Fitting a nanobody to a small sheet of strands

How does a binder grip a surface that is partly oily and partly polar? Our target, a sequence from a Microbacterium DNA mismatch repair protein, presents strands and loops where aromatic rings lie among charged side chains and exposed backbone. Covering the rings displaces water favorably, but any polar group buried along the way needs a new partner.

The target sequence is: MSILMEGPPVSEAVRLLPVGAGLWRVLDAAGRALGHLATREDGARFAALRFHAASAGFREVGTFWSAAEAVECLRLSR

The starting nanobody is: EVQLVESGGGLVQAGESLRLSCAASGSSSRIYIMGWYRQPPGKQREGVAAIFQDGLAEYAESVKGRFAISKANAKNTVYLQMNSLRPEDTAVYYCKVLTSRSLYWGQGTQVTVSS

Computed backbone of the complex, before any changes:
């Protein structure tokens, strides 16, 4: 069972869609992409990644000690 | 550290095609996203296309249907097939790769499309 099948402790307002090893698309309740969640090299931290679909641009917004913090960053910072 | 080398740029006529390549070498960190940006003359760098670890591709609206991004995982190489080129596609094209360790940029390759 994937660690994400039972869900890291993230808000019920989002879903995590696995899109690779250590990489998840973060979706809101309406199915819109908020960004991506990724594990860092150290295996302990998570990166919050912003993807701008209109321009196909991507960047790291921040690195966090928990998946919940990374996802919350994506949800609240627009 | 990851080193990114772009190739395949050049001068072409409107309506023609080019294929860009970007080879990633160095550290074997997990690659999450590979993509292309471009900087038109006198303008800010803008995203063009990105491909995720699972092969999902995203495109800037201005290039949808004309450009195709792909990757060769065994070679850590991302490609951009650019068809039906237009003068407004003239830019320096940059490879950008986000890994589990860091985010890296290539040096850029010039694409010039004359009418």
């Amino acid at each position: 069972m994937s660690i994400l099948m039972e869900g890291p402790p993230v808000s019920e307002a989002v879903r995590l869609l696995p899109v690779g090893a250590g990489l998840w698309r973060v979706l809101d309740a309406a199915g819109r992409a908020l960004g991506h969640l990724a594990t860092r090299e150290d295996g302990a931290r998570f990166a919050a990644l912003r993807f701008h679909a209109a321009s196909a641009g991507f960047r790291e917004v921040g690195t966090f000690w928990s998946a919940a913090e990374a996802v919350e960053c994506l949800r609240l910072s627009r | 550290e990851v080193q990114l080398v772009e190739s395949g740029g050049g001068l072409v006529q409107a309506g023609e095609s080019l294929r860009l390549s970007c080879a990633a070498s160095g550290s074997s960190s997990r690659i999450y996203i590979m993509g292309w940006y471009r900087q038109p003359p006198g303008k800010q760098r803008e995203g063009v296309a990105a491909i995720f670890q699972d092969g999902l591709a995203e495109y800037a609206e201005s290039v949808k249907g004309r450009f195709a991004i792909s990757k060769a995982n065994a070679k850590n190489t991302v490609y951009l097939q650019m068809n039906s080129l237009r003068p407004e596609d003239t830019a320096v094209y940059y490879c950008k790769v986000l890994t589990s360790r860091s985010l890296y940029w290539g040096q850029g390759t010039q694409v010039t499309v004359s009418s």

Residues are numbered sequentially along each chain, without an antibody scheme. All the structures and binding effects here are computed, and none is measured. Each candidate is built on the best design so far, the baseline, and compared with it. Edits are always in the binder.

We begin with Tyr32→Gly and Tyr59→Met. In CDR1, Tyr32 rests against the target's Gly22, Leu23, Ala38 and Thr39, hydrogen bonding to the threonine, while Tyr59 in CDR2 grazes Ala53 and Ala56. Predicted binding is much weaker, and no reliable pose emerges. Removing a ring that supplies both packing and hydrogen bonds is the likelier cause, though the edits are not separated.

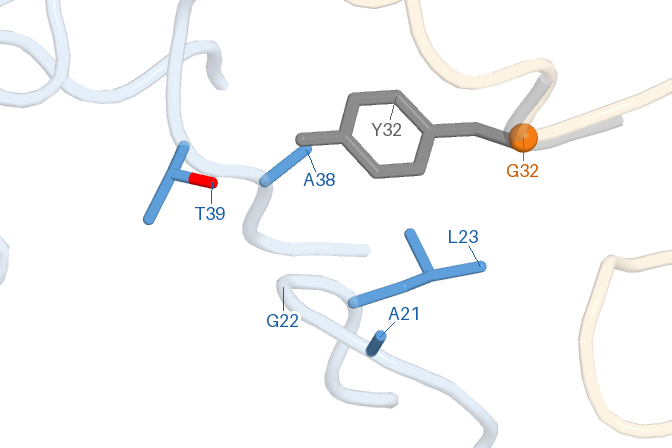
Tyr32→Gly, overlaid on the earlier pose near target Leu23, Ala38 and Thr39, with the old side chain gray, the new orange and the target blue. The close-ups each come from a single predicted structure, whose polar contacts are dashed; the text counts only contacts that most of the models share.

Next come Gln53→Glu and Leu56→Val, both in CDR2. Gln53 lies against the target's Gly20 and Ala21, hydrogen bonding to the latter's backbone, and Leu56 brushes Arg25. The pair is predicted to diminish binding sharply, leaving the placement uncertain. A negative charge may be costly beside those small, uncharged residues.

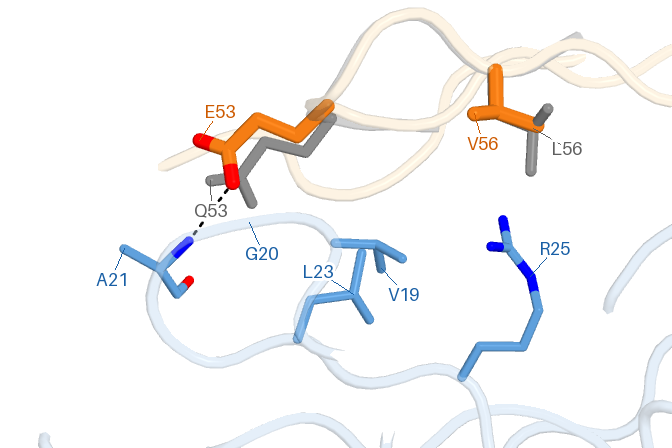
Gln53→Glu and Leu56→Val with target Gly20, Ala21 and Arg25.

In CDR3 we try Lys96→Ser and Ser100→Gly. Lys96 leans on the target's Phe58 and hydrogen bonds to its backbone, and Ser100 hydrogen bonds to Arg40 and Glu41. This candidate is predicted to bind far worse, without a dependable pose. Serine probably cannot match lysine's reach, and glycine loses a hydroxyl while loosening the loop.

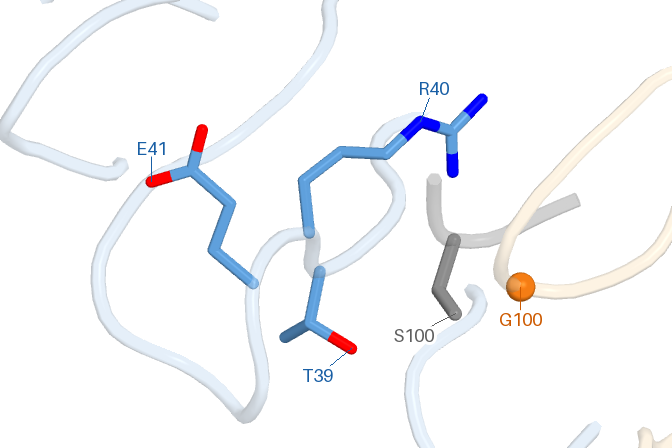
Ser100→Gly with target Thr39, Arg40 and Glu41.

Now take Gln53→Met, at the contact with target Gly20 and Ala21, together with Ser102→Gly, where the serine skims Arg40. Predicted binding is stronger, and this becomes the baseline. Met53 gives up the hydrogen bond but extends to the target's Leu23, while Gly102 remains peripheral. Binder Arg101 now meets Glu41, although Ser29 loses its bond to that residue and Tyr32 packs less against Thr39. A nonpolar side chain plausibly suits this patch, but glycine may contribute too.

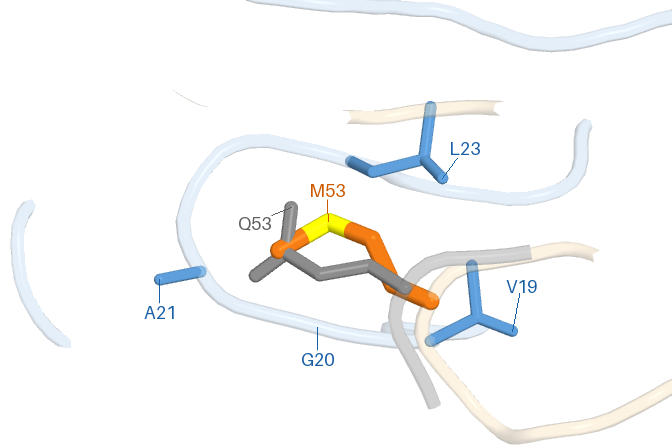
Gln53→Met with target Gly20, Ala21 and Leu23.

The next candidate combines Ile33→Val and Arg101→Asp, whose original side chains touch the target's Phe58 and Glu41, respectively. It is markedly inferior by the score. Both replacements keep those partners, so the contacts alone do not explain it. Aspartate may be repelled by Glu41, and valine may cover the ring less fully.

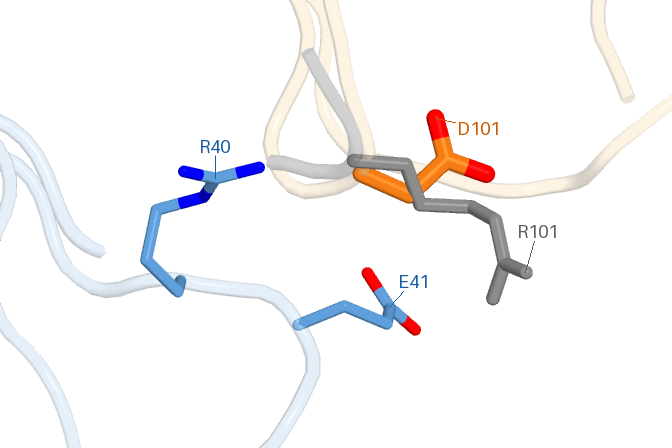
Arg101→Asp with target Arg40 and Glu41.

Consider Ala50→Pro, Tyr59→Val and Ser100→Arg. Ala50 sits against the target's Phe51 and Phe58, Tyr59 lightly touches the loop around Ala54, and Ser100 bonds to Arg40 and Glu41. Together they are predicted to weaken binding greatly, and no pose is trustworthy. Proline could distort the binder's strand, or arginine could crowd a place that fits serine.

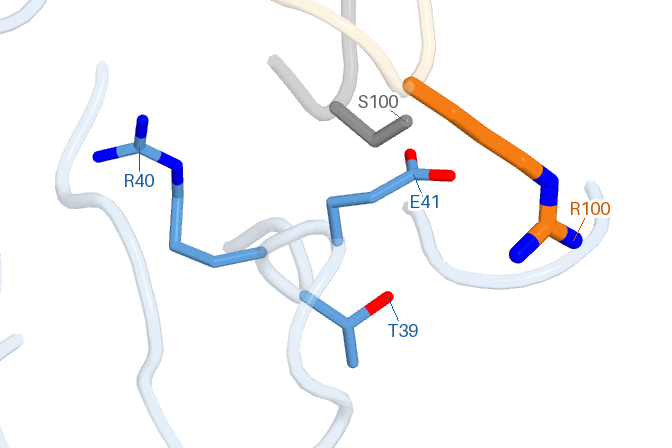
Ser100→Arg, overlaid on the earlier pose near target Arg40 and Glu41.

With Phe52→Tyr and Leu56→Tyr, we change a ring lying on the target's His36 and Phe51 and a leucine just reaching Arg25. Predicted binding is far weaker. Tyr56 settles against Arg25, but Tyr52 loses Phe51 and binder Met53 loses Ala21. The added bulk may shift CDR2 away from its former partners.

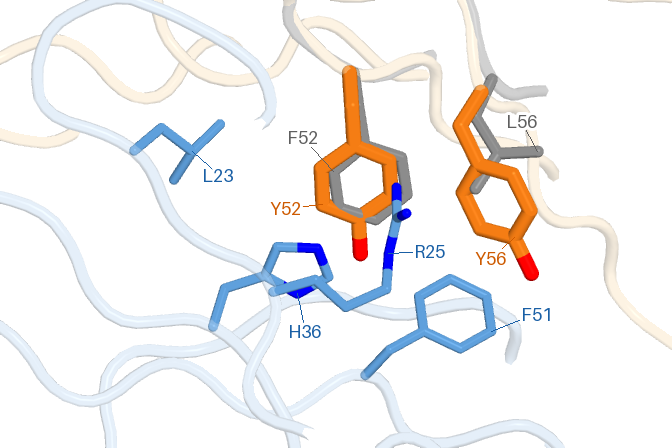
Phe52→Tyr and Leu56→Tyr with target Arg25, His36 and Phe51.

We turn to Met53→Leu, Glu58→Tyr and Leu103→Glu. In this baseline, Met53 covers the target's Gly20, Ala21 and Leu23, Glu58 touches Phe51, and CDR3's Leu103 touches the target's Phe58. The combination is predicted to boost binding, and all three edits carry forward. Leu53 keeps methionine's partners, Tyr58 rests on Phe51 while hydrogen bonding to Arg25, and Glu103 bonds to the backbone of Glu60. Binder Leu98 also reaches Arg59. The new hydrogen bonds are a reasonable explanation, though no single edit can claim the gain.

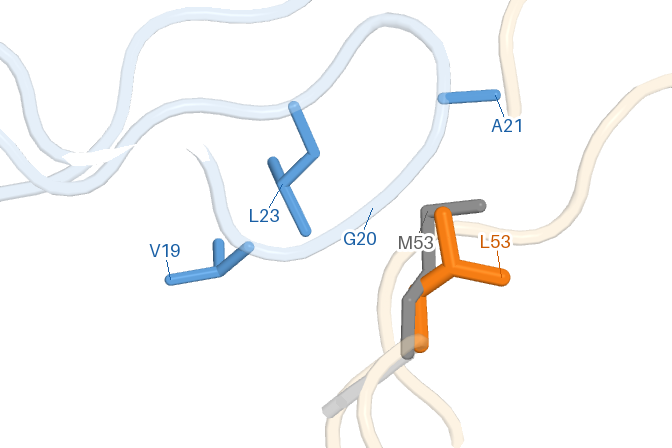
Met53→Leu with target Gly20, Ala21 and Leu23.

What about Ile33→Phe with Tyr59→Arg? Ile33 contacts the target's Phe58, and Tyr59 skirts Ala53, Ala54 and Ala56. The candidate is predicted to bind much worse and has no convincing pose. Phenylalanine may be too large here. However, every candidate that replaces Tyr59 has lost its pose, so that tyrosine might support the binder's own structure.

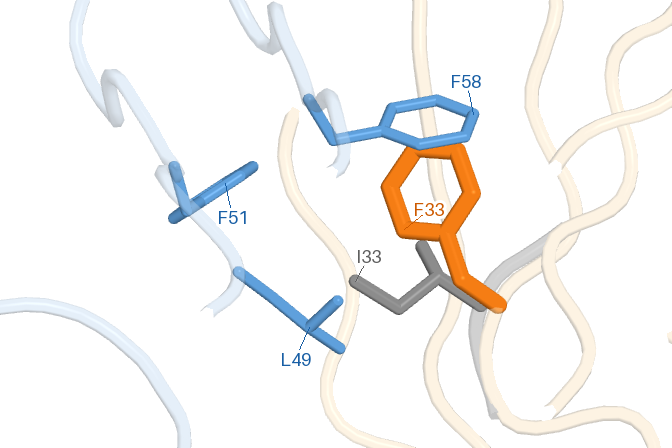
Ile33→Phe, overlaid on the earlier pose near target Leu49, Phe51 and Phe58.

Another pairing is Asp54→Ser and Leu98→Phe. Asp54 touches the target's Val19, while Leu98 lies against Leu49, Phe58 and Arg59. Predicted binding is considerably weaker, with the placement unresolved. Aspartate may help shape the CDR2 turn, but this pairing cannot tell us which edit is responsible.

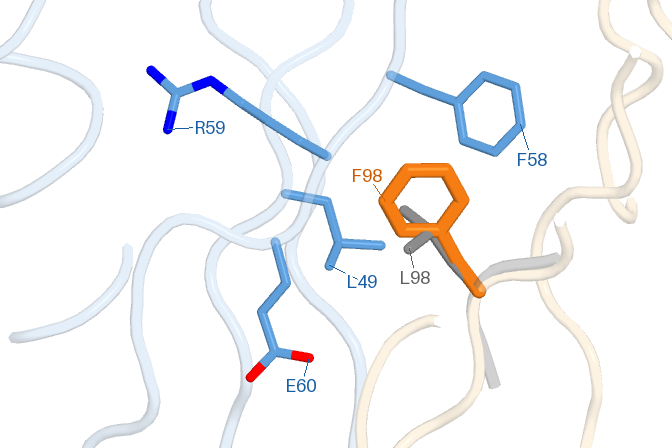
Leu98→Phe, overlaid on the earlier pose near target Leu49, Phe58 and Arg59.

We revisit Phe52→Tyr, now with Leu53→Met. The old residues cover the target's His36 and Phe51, and Gly20, Ala21 and Leu23, respectively. Predicted binding is essentially unchanged, so the baseline stays. Both replacements keep those contacts, and binder Glu103 adds packing against Arg59 and Glu60. Tyrosine seems tolerable at 52, which casts suspicion on Tyr56 in the earlier pairing, although the baseline has since changed.

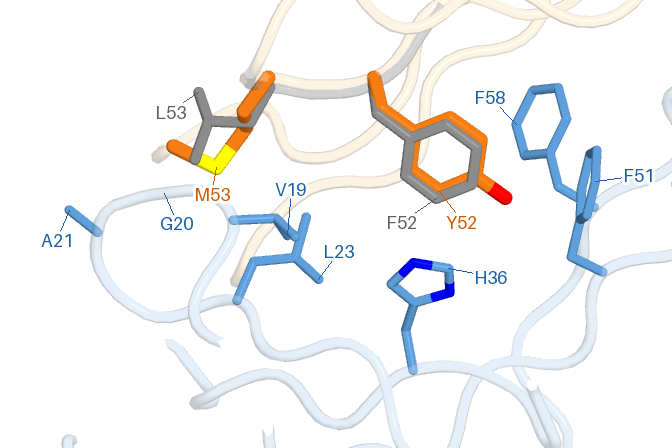
Leu53→Met and Phe52→Tyr with target Ala21, Leu23, His36 and Phe51.

Now come Tyr32→Phe and Tyr58→Glu. These tyrosines hydrogen bond to the target's Thr39 and Arg25, respectively, and both also pack against the surface. The edits are predicted to weaken binding. Phe32 keeps Leu23 and Ala38 and gains Leu49, but loses Gly22 and Thr39. Glu58 keeps only Phe51, while binder Asp54 forms a salt bridge with Arg25. Losing either hydroxyl, or both, could account for the decline.

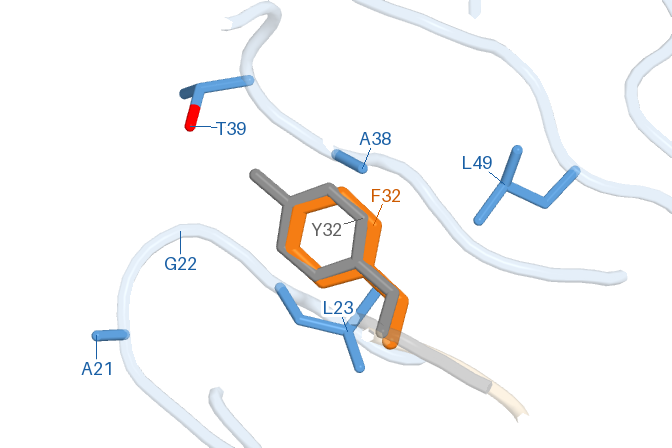
Tyr32→Phe with target Leu23, Ala38, Thr39 and Leu49.

In CDR1 we try Arg30→Val and Gly35→Ser. Arg30 lies on the target's Ala21 and bonds to its backbone, and Gly35 just grazes Phe58. The result is inferior by the score. Val30 scarcely reaches Ala21. Ser35 presses against Phe58, but binder Tyr37 and Ala50 stop packing on that ring, and other contacts shuffle. The lost hydrogen bond may matter, and even a small side chain at 35 may displace its neighbors.

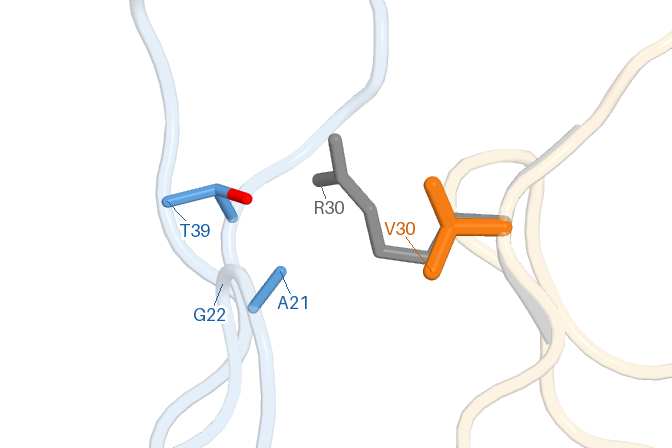
Arg30→Val with target Ala21, Gly22 and Thr39.

Then we have Gly35→Phe, beside the target's Phe58, and Phe52→Trp, at the contact with His36 and Phe51. This is predicted to diminish binding severely, and no credible pose remains. Crowding seems likely, consistent with the rearrangement seen with serine at 35, though tryptophan could also be too large.

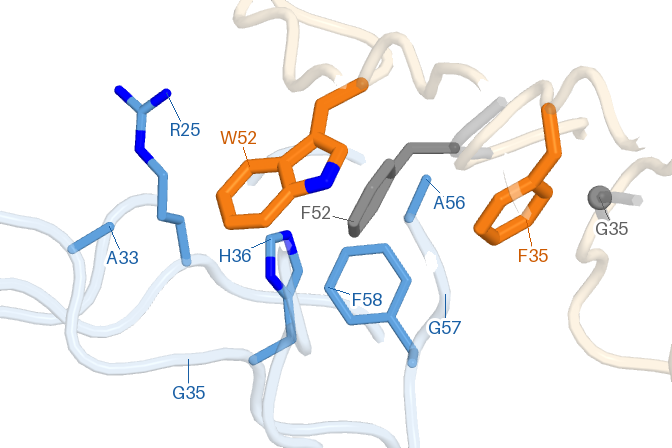
Phe52→Trp and Gly35→Phe with target His36, Gly57 and Phe58.

Two familiar edits meet in Leu56→Val and Leu98→Phe. Leu56 brushes the target's Arg25, and Leu98 contacts Leu49, Phe58 and Arg59. This candidate is predicted to bind better and becomes the baseline. Val56 makes no lasting contact, while Phe98 spreads across Ala38, Ala47, Leu49, Phe58 and Glu60. Binder Ile33 gains Leu49 and Tyr58 gains Ala53, though Leu53 loses Leu23. The ring probably fills a nonpolar hollow more completely. The earlier setbacks with these edits now point toward their companions, Glu53 and Ser54.

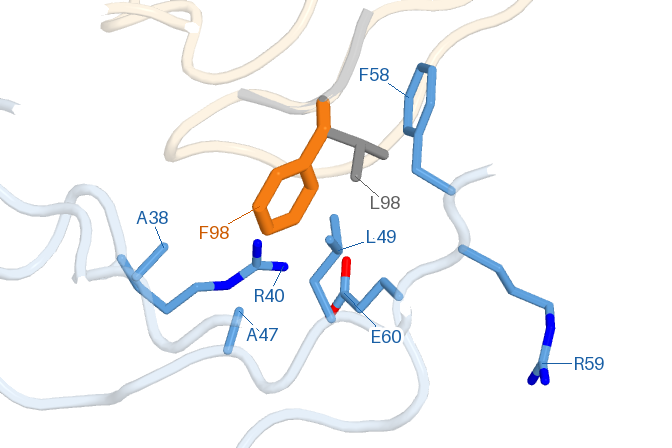
Leu98→Phe with target Ala38, Ala47, Leu49 and Phe58.

We move to Tyr58→Trp and Glu103→Trp. Tyr58 bonds to the target's Arg25 and covers Phe51 and Ala53, while Glu103 lies along Arg59 and Glu60, bonding to the latter's backbone. Predicted binding is much weaker. Trp58 keeps the packing but loses Arg25. Trp103 still hydrogen bonds to Glu60 and spreads onto Leu49 and Phe58, while binder Ile33 loses Leu49. The broader contact may not repay the lost bond and the loss of a negative charge near Arg59.

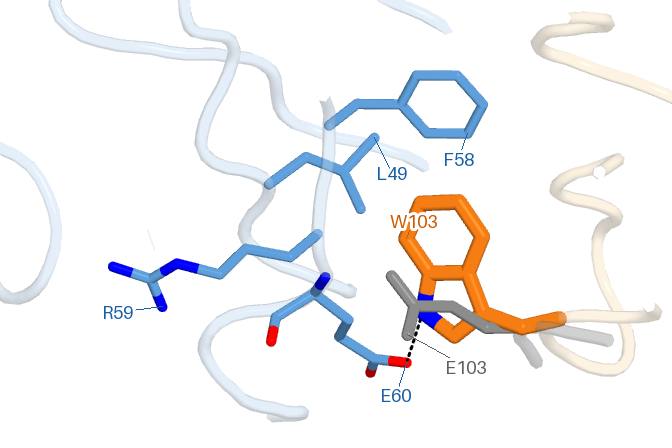
Glu103→Trp with target Leu49, Phe58, Arg59 and Glu60.

The best design overall carries Gln53→Leu, Leu56→Val, Glu58→Tyr, Leu98→Phe, Ser102→Gly and Leu103→Glu. It is predicted to bind far better than the starting nanobody, with a confidently modelled interface.

Its sequence is: EVQLVESGGGLVQAGESLRLSCAASGSSSRIYIMGWYRQPPGKQREGVAAIFLDGVAYYAESVKGRFAISKANAKNTVYLQMNSLRPEDTAVYYCKVFTSRGEYWGQGTQVTVSS

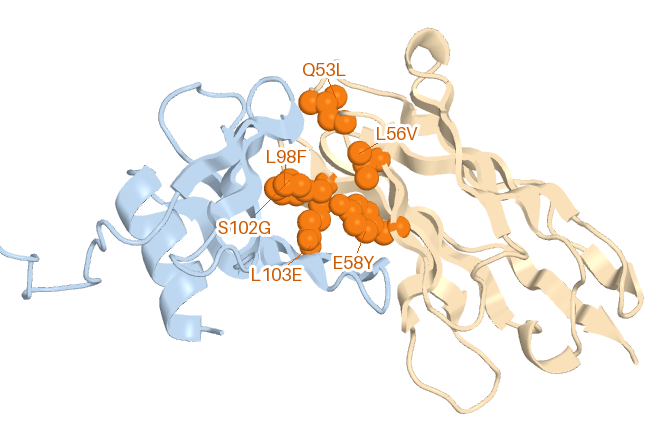
The final complex, with the target pale blue, the binder pale orange and side chains that differ from the start as orange spheres.

So what does this target want? The predictions favor nonpolar cover for its Leu49, Phe51 and Phe58, supplied by binder Ile33, Ala50, an aromatic ring at 52 and Phe98, with leucine or methionine at 53 over Gly20 and Ala21. Around that center, they favor well-placed hydrogen bonds: binder Tyr32 to Thr39, Tyr58 to Arg25, Ser100 to Glu41, Arg30 to the backbone of Ala21, Tyr37 and Lys96 to that of Phe58, and Glu103 to that of Glu60.

Since the edits come in groups, the cautions are inferences. The predictions favor keeping Gly35, Asp54 and Tyr59, and avoiding negative charges at 53 and 101, large rings at 33 and 56, and tryptophan at 52, 58 or 103. Extra bulk appears useful where it fills available space and leaves the surrounding polar contacts intact.